The target is a MurR/RpiR family transcriptional regulator from unclassified Rhizobium, possibly a single domain of it.

Target sequence: MVRAQSRLCAPKDLEAFRQMIATRLLVFPDRSERVARLALDRPEAIAFGTLQSVARECAVANTTVFRAAQAAGFDGFADFRMMFIRHVRSRHKEK

Starting binder, a nanobody numbered straight along the chain rather than by an antibody scheme: DVQLQASGGGSVQAGGSLRLSCVASQNLDDDYSWGWYRQVPGSQRERVALIFDDDTRYAGSVEGRFTISRDNAKNSIYLQMNNLKPEDSAVYYCRAQDADSYWGQGTQVTVSS

Every structure here is a model, and every binding outcome is a prediction computed from such modelled interfaces, not a measurement.

## Asp55Asn

Can you tell me whether Asp55Asn, in the binder's CDR2, improves affinity for the target?

Result: No, predicted affinity drops, and the starting design remains the running best. Asp55 rests against the target's Phe66 and forms a salt bridge with its Arg67. Asn is nearly the same size but neutral, so the likely cost is that charge pairing. The model finds no reliable placement for the variant, so its new contacts can't be read.

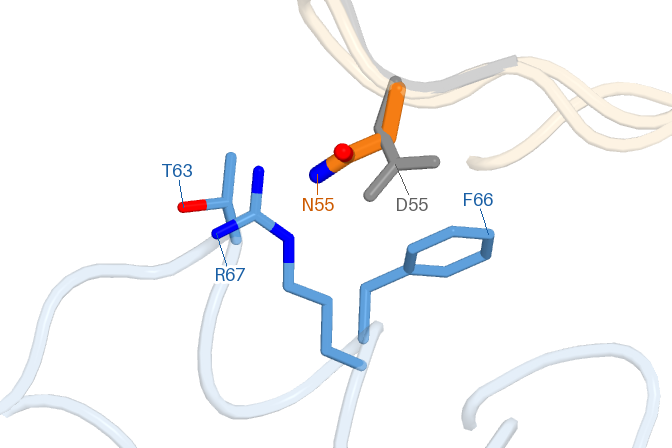
Asp55Asn laid onto the earlier design's pose, near target Thr63, Phe66 and Arg67, with the old side chain gray, the new one orange and the target blue. Dashes in these pictures mark polar contacts in a single prediction; the description keeps to bonds found in a majority of the models.

## Ser33Tyr, Leu50Ile and Phe52Asp

Can this trio, one swap in CDR1 and two in CDR2, be regarded as beneficial for engaging the target?

Result: No, it is predicted to be strongly detrimental, and the running best stands. Ser33 touches target Phe66, Leu50 touches Asp75, and Phe52 covers Leu51, Asn62, Thr63 and Phe66. Asp52 would put a charge against that largely greasy patch, which may hurt. Still, the three swaps arrive together, and without a trustworthy pose none can be singled out.

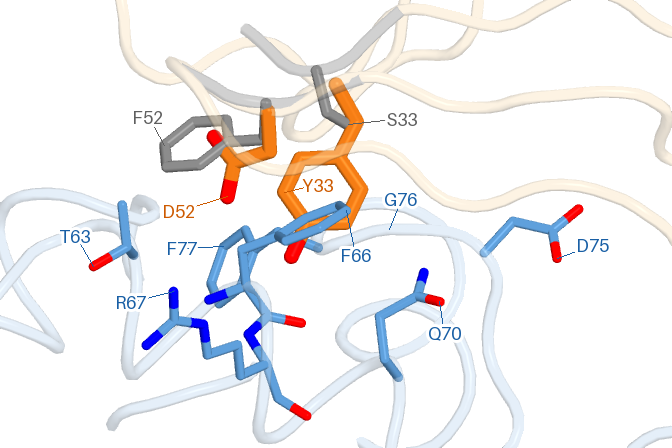
Phe52Asp and Ser33Tyr laid onto the earlier design's pose, near target Thr63, Phe66 and Asp75.

## Asp53Glu, Asp98Tyr and Ala99Ile

Would this trio, one swap in CDR2 and two in CDR3, disrupt binding to the target?

Result: No, predicted binding looks about the same, so the running best is kept. Glu53 still touches target Thr63, as Asp53 does. Asp98 gives up its side-chain hydrogen bond to the backbone of Leu51; Tyr98 instead packs on Leu51 and Gln52 and hydrogen-bonds to Gln52. Position 98 keeps its backbone pairing with Ala78. Residue 99 trades its contacts with Arg81 for one with Thr50. Elsewhere, Leu50 gains Phe66 while Asp31 loses Leu51 and Asn62. Perhaps gains and losses cancel.

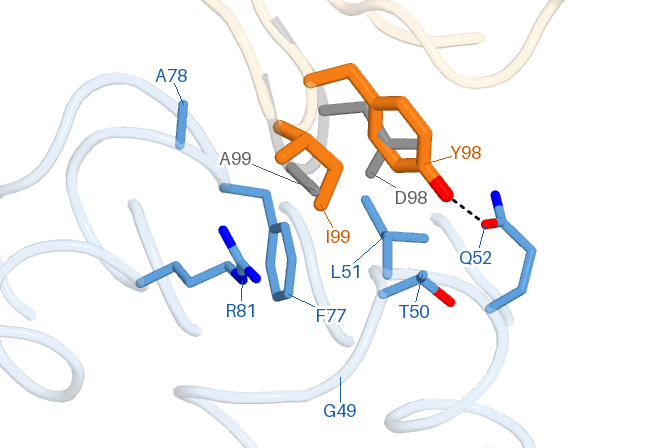
Asp98Tyr and Ala99Ile, near target Thr50, Leu51, Gln52 and Arg81.

## Phe52Leu

How does Phe52Leu, in CDR2, look for binding?

Result: Promising; binding is predicted to improve, and Leu52 is carried forward. Yet the contacts hardly explain it. Leu52 meets the same four target residues as Phe52 did, Leu51, Asn62, Thr63 and Phe66, and the binder's Asp31 even loses its touch on Leu51. Leu is smaller and not aromatic, so an easier fit is possible, but that is only a guess.

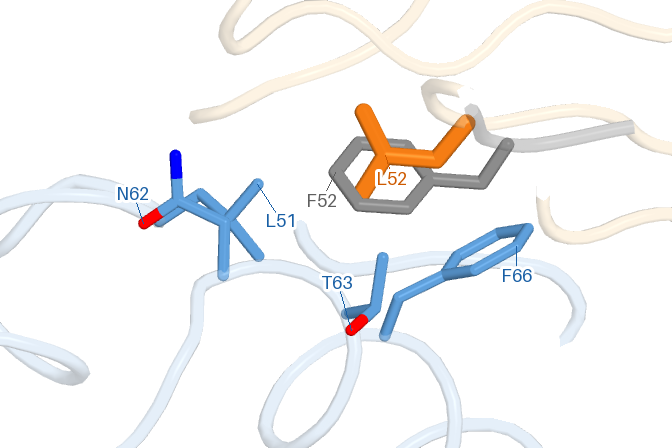
Phe52Leu, near target Leu51, Asn62, Thr63 and Phe66.

## Gln97Lys

Tell me, does Gln97Lys, in CDR3, compromise binding?

Result: Yes, predicted binding is badly compromised, and the running best stays put. Gln97 sits against target Gly76 and Ala78, and its side chain hydrogen-bonds to the backbone of Ala78 and Asp79. Lys is longer and positively charged, and probably can't stand in for the neutral amide here. No dependable pose emerges to show where it goes.

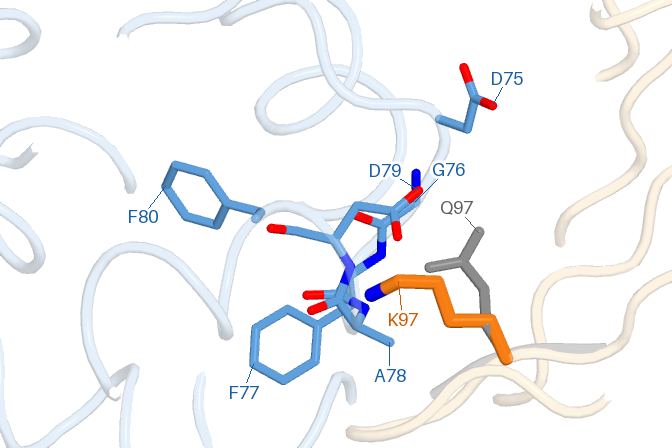
Gln97Lys laid onto the earlier design's pose, near target Gly76, Ala78 and Asp79.

## Asp55Trp

Does Asp55Trp, back in CDR2, improve affinity?

Result: No, predicted affinity falls sharply, and Asp55 is retained. Trp55 does find target surface: it keeps Phe66 and Arg67 and adds Gln70, though it leaves Thr63. What it can't keep is the salt bridge with Arg67, since Trp carries no charge. Nearby, Leu50 exchanges Asp75 for Phe66, and Gln97 loses its bond to the backbone of Asp79. More surface evidently doesn't make up for this.

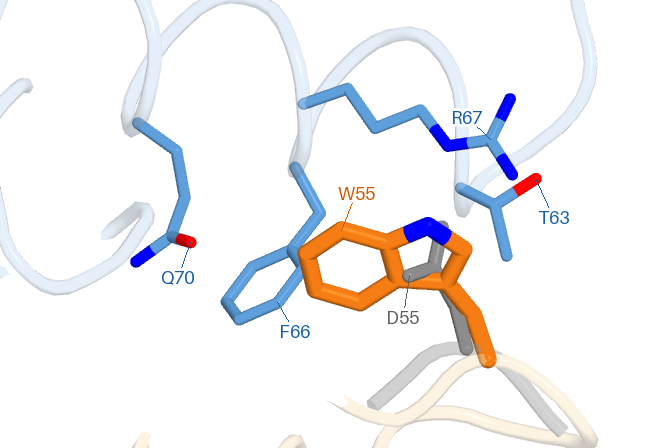
Asp55Trp, near target Thr63, Phe66, Arg67 and Gln70.

## Asp31Gly, Leu52Met and Arg57Asn

Can this trio, one swap in CDR1 and two in CDR2, be regarded as beneficial?

Result: Yes, it is predicted to be beneficial, and all three swaps join the running best. Asp31 had packed on target Gln52 and hydrogen-bonded to Asn62; Gly31 leaves only faint contact there. Met52 covers the same four residues as Leu52. Arg57 had hydrogen-bonded to Gln70; Asn57 keeps that bond, adds one to Ser6 and packs on Gln70. The extra polar contact may help, but the trio shares the credit.

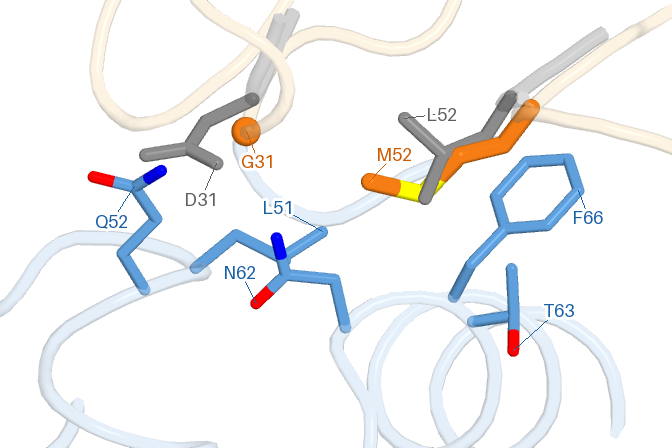
Leu52Met and Asp31Gly, near target Leu51, Gln52, Asn62 and Phe66.

## Ser33Leu

Would Ser33Leu, in CDR1, disrupt binding?

Result: Yes, predicted binding is severely disrupted, and Ser33 stays. Ser33 is a small polar residue resting on target Phe66. One might expect a greasy Leu to enjoy that aromatic ring, yet the model no longer settles on a pose. Leu's extra bulk may be the trouble, which would also fit the failed trio containing Tyr33.

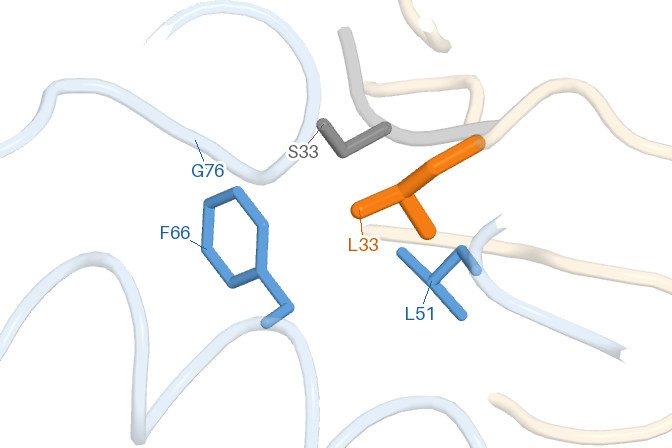
Ser33Leu, near target Leu51, Phe66 and Gly76.

## Met52Phe, Asn57Phe and Asp100Asn

How does this trio, two swaps in CDR2 and one in CDR3, look for binding?

Result: Poor; binding is predicted to deteriorate greatly, and the running best is unchanged. Phe52 holds the same four target residues as Met52. Phe57, however, only grazes Gln70, with the hydrogen bonds to Ser6 and Gln70 gone, as expected when a polar side chain becomes a hydrocarbon. Asp55 also loses its packing on Thr63 and Phe66. Residue 100 lies at the fringe of Ala78 and Arg81 either way. The separate costs remain tangled.

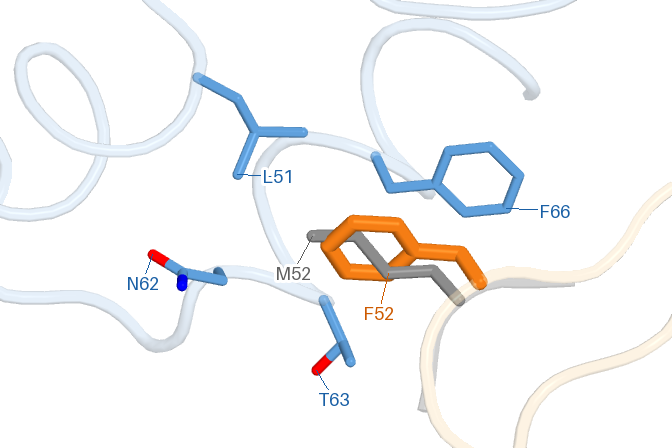
Met52Phe, near target Leu51, Asn62, Thr63 and Phe66.

## Gly31Phe

Does Gly31Phe, in CDR1, compromise binding?

Result: Yes, predicted binding is heavily compromised, and Gly31 remains. Gly31 has only faint contact with target Leu51, Gln52 and Asn62. Phe31 makes no lasting contact at all, and the whole pose shifts. The binder's Tyr32 gains Thr63 and Phe66, and Met52 gains Arg67 but loses Leu51 and Asn62, while Asp53 loses Thr63. A large aromatic side chain seems not to be accommodated here.

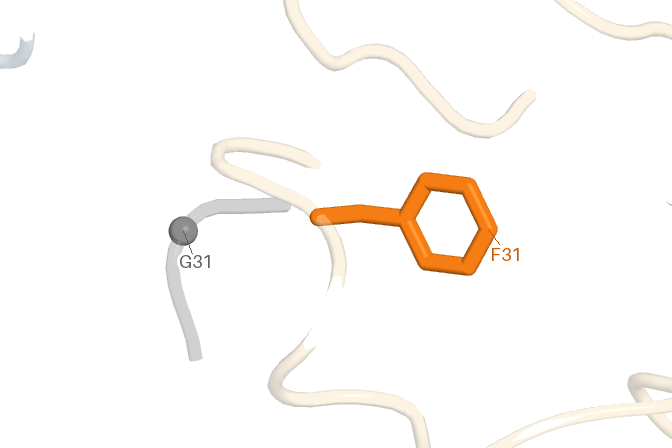
Gly31Phe with the old binder laid onto the new pose, where no target residue is close enough to be drawn.

## Asp53Trp, Asn57Gly and Arg95Tyr

Does this trio, two swaps in CDR2 and one in CDR3, improve affinity?

Result: No, predicted affinity drops steeply, and the running best holds. Before the swaps, Asp53 touches target Thr63, Asn57 hydrogen-bonds to Ser6 and Gln70, and Arg95 forms a salt bridge with Asp79. Neutral Tyr95 can't replace that salt bridge, and Gly57 has no side chain to bond with. Either loss could matter, but the model offers no firm pose to separate them.

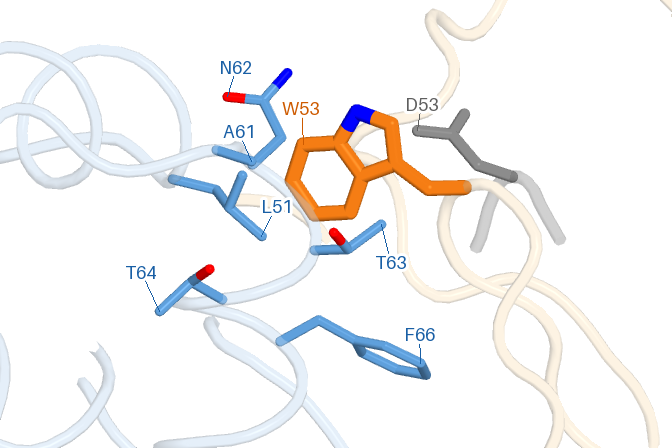
Asp53Trp laid onto the earlier design's pose, near target Leu51, Asn62, Thr63 and Phe66.

## Asp30Ser

Is Asp30Ser, in CDR1, beneficial for engagement?

Result: No, it is predicted to be inconsequential, and Asp30 is kept. Asp30 hydrogen-bonds to target Gln52, and so does Ser30. Both are small and polar, so the negative charge apparently adds little at this spot.

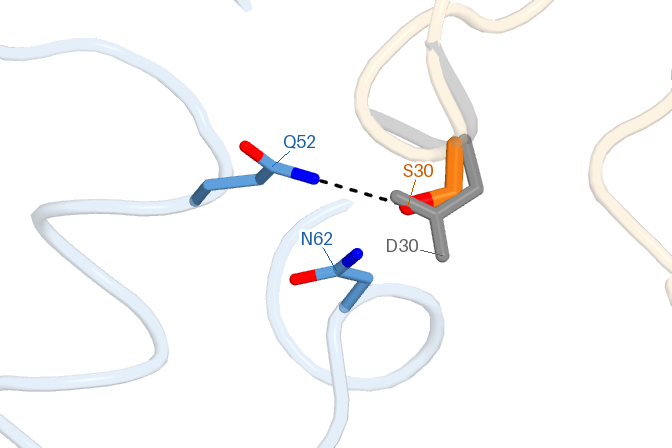
Asp30Ser, near target Gln52 and Asn62.

## Asp53Met, Asp98Gly and Asp100Gly

Would this trio, one swap in CDR2 and two in CDR3, disrupt binding?

Result: Yes, predicted binding is severely disrupted, and the running best survives. Asp53 touches target Thr63, Asp98 bonds through its side chain to the backbone of Leu51, and Asp100 lies loosely by Ala78 and Arg81. Gly98 has no side chain to keep the Leu51 bond, a plausible cost. Without a settled pose, the blame can't be divided.

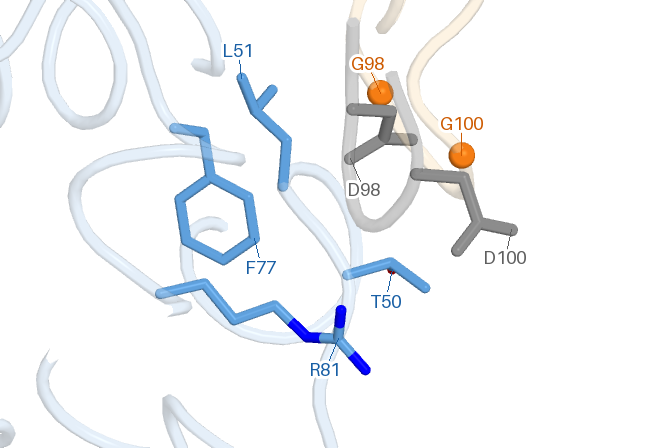
Asp98Gly and Asp100Gly, near target Thr50, Leu51, Phe77 and Arg81.

## Asp29Ser, Met52Leu and Asp55Asn

How does this trio, one swap in CDR1 and two in CDR2, look for binding?

Result: Poor; binding is predicted to weaken, and none of the swaps is adopted. Residue 29 stays at the edge of target Gln52, and Leu52 keeps all four of Met52's contacts. Asn55 still packs on Thr63, Phe66 and Arg67, but the salt bridge with Arg67 is gone, and Asn57 loses its bond to Gln70. The missing charge at 55 is a likely contributor, since Asp55Asn also did poorly alone.

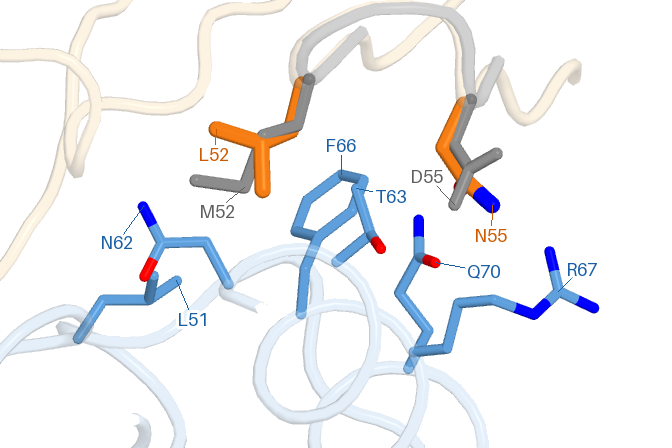
Met52Leu and Asp55Asn, near target Leu51, Thr63, Phe66 and Arg67.

## Met52Phe

Does Met52Phe, now by itself, compromise binding?

Result: Yes, predicted binding is compromised, and Met52 stays. Phe52 again touches the same four target residues, but its neighbors suffer: Asp53 and Asp55 lose Thr63, and Asn57 loses its bond to Gln70. Perhaps the rigid aromatic ring crowds the rest of CDR2. The drop is smaller than for the trio with Phe57 and Asn100, so Phe52 may not account for all of that failure.

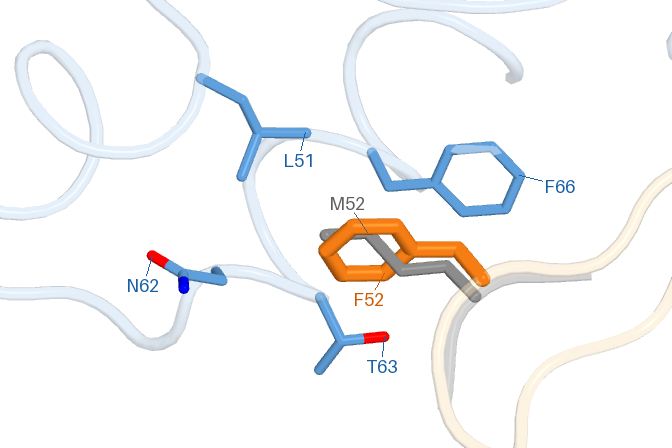
Met52Phe as a single swap, near target Leu51, Asn62, Thr63 and Phe66.

## Met52Ile

Does Met52Ile improve affinity?

Result: No, predicted affinity falls sharply, and Met52 is retained. Ile is greasy too, so hydrophobicity alone doesn't satisfy this site. Its branched, stiffer side chain may suit the patch of Leu51, Asn62, Thr63 and Phe66 less well, though no credible pose is there to confirm it.

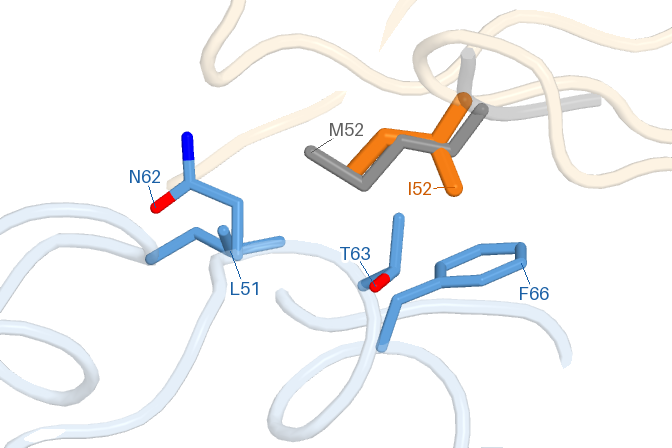
Met52Ile, near target Leu51, Asn62, Thr63 and Phe66.

## Asp30Glu

Can Asp30Glu be regarded as beneficial?

Result: No, it is predicted to be inconsequential, and Asp30 stays. Glu30 keeps the charge but loses the hydrogen bond to target Gln52, leaving faint contact with Gln52 and Asn62. That bond therefore seems to count for little.

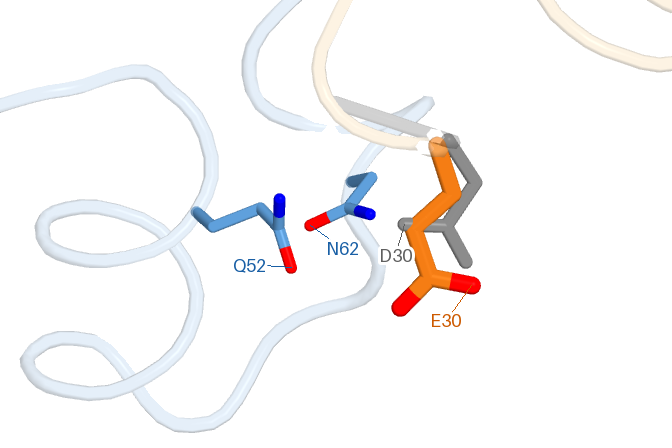
Asp30Glu, near target Gln52 and Asn62.

## Leu50Val

Would Leu50Val, in CDR2, disrupt binding?

Result: Yes, predicted binding is disrupted, and Leu50 stays. Leu50 packs on target Phe66, Gln70 and Asp75; Val50 keeps only Phe66. The shorter side chain probably covers too little.

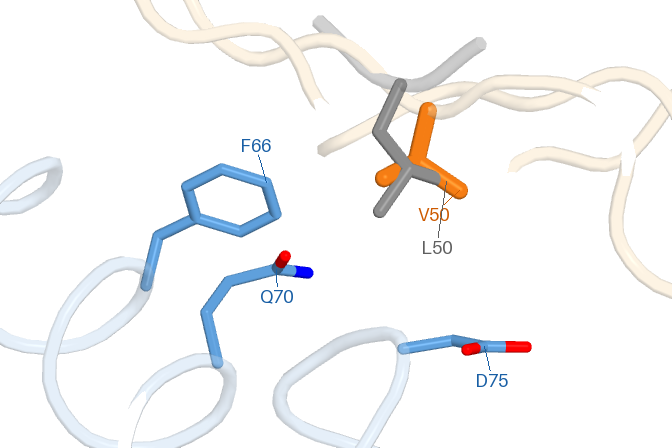
Leu50Val, near target Phe66, Gln70 and Asp75.

## What this target wants

The overall best is the starting design with Asp31Gly, Phe52Met and Arg57Asn, predicted to bind far better than the start.

Final binder: DVQLQASGGGSVQAGGSLRLSCVASQNLDDGYSWGWYRQVPGSQRERVALIMDDDTNYAGSVEGRFTISRDNAKNSIYLQMNNLKPEDSAVYYCRAQDADSYWGQGTQVTVSS

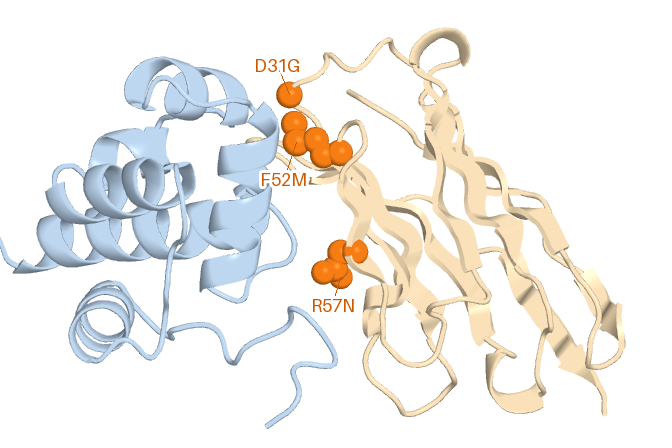
The whole final complex, target pale blue and binder pale orange, with side chains that differ from the start as orange spheres.

So what do the predictions favor? CDR2 carries much of the interface. Position 52 wants a flexible, greasy side chain against Leu51, Thr63 and Phe66: Leu beats Phe, Met also beats Phe, and Ile does badly. Met has never been compared with Leu alone. Position 50 favors Leu over the shorter Val. Position 55 wants Asp, paired with the target's Arg67; neutral Asn and Trp both lose out. Asn at 57 looks suitable, though its own contribution is not isolated.

In CDR1, keep 33 small and avoid a bulky aromatic at 31. Position 30 is forgiving. In CDR3, keep Gln97. Arg95, facing Asp79, is worth preserving, though it was changed only in company. Asp98 is less clear: Tyr is tolerated within one trio, while Gly appears in one that fails.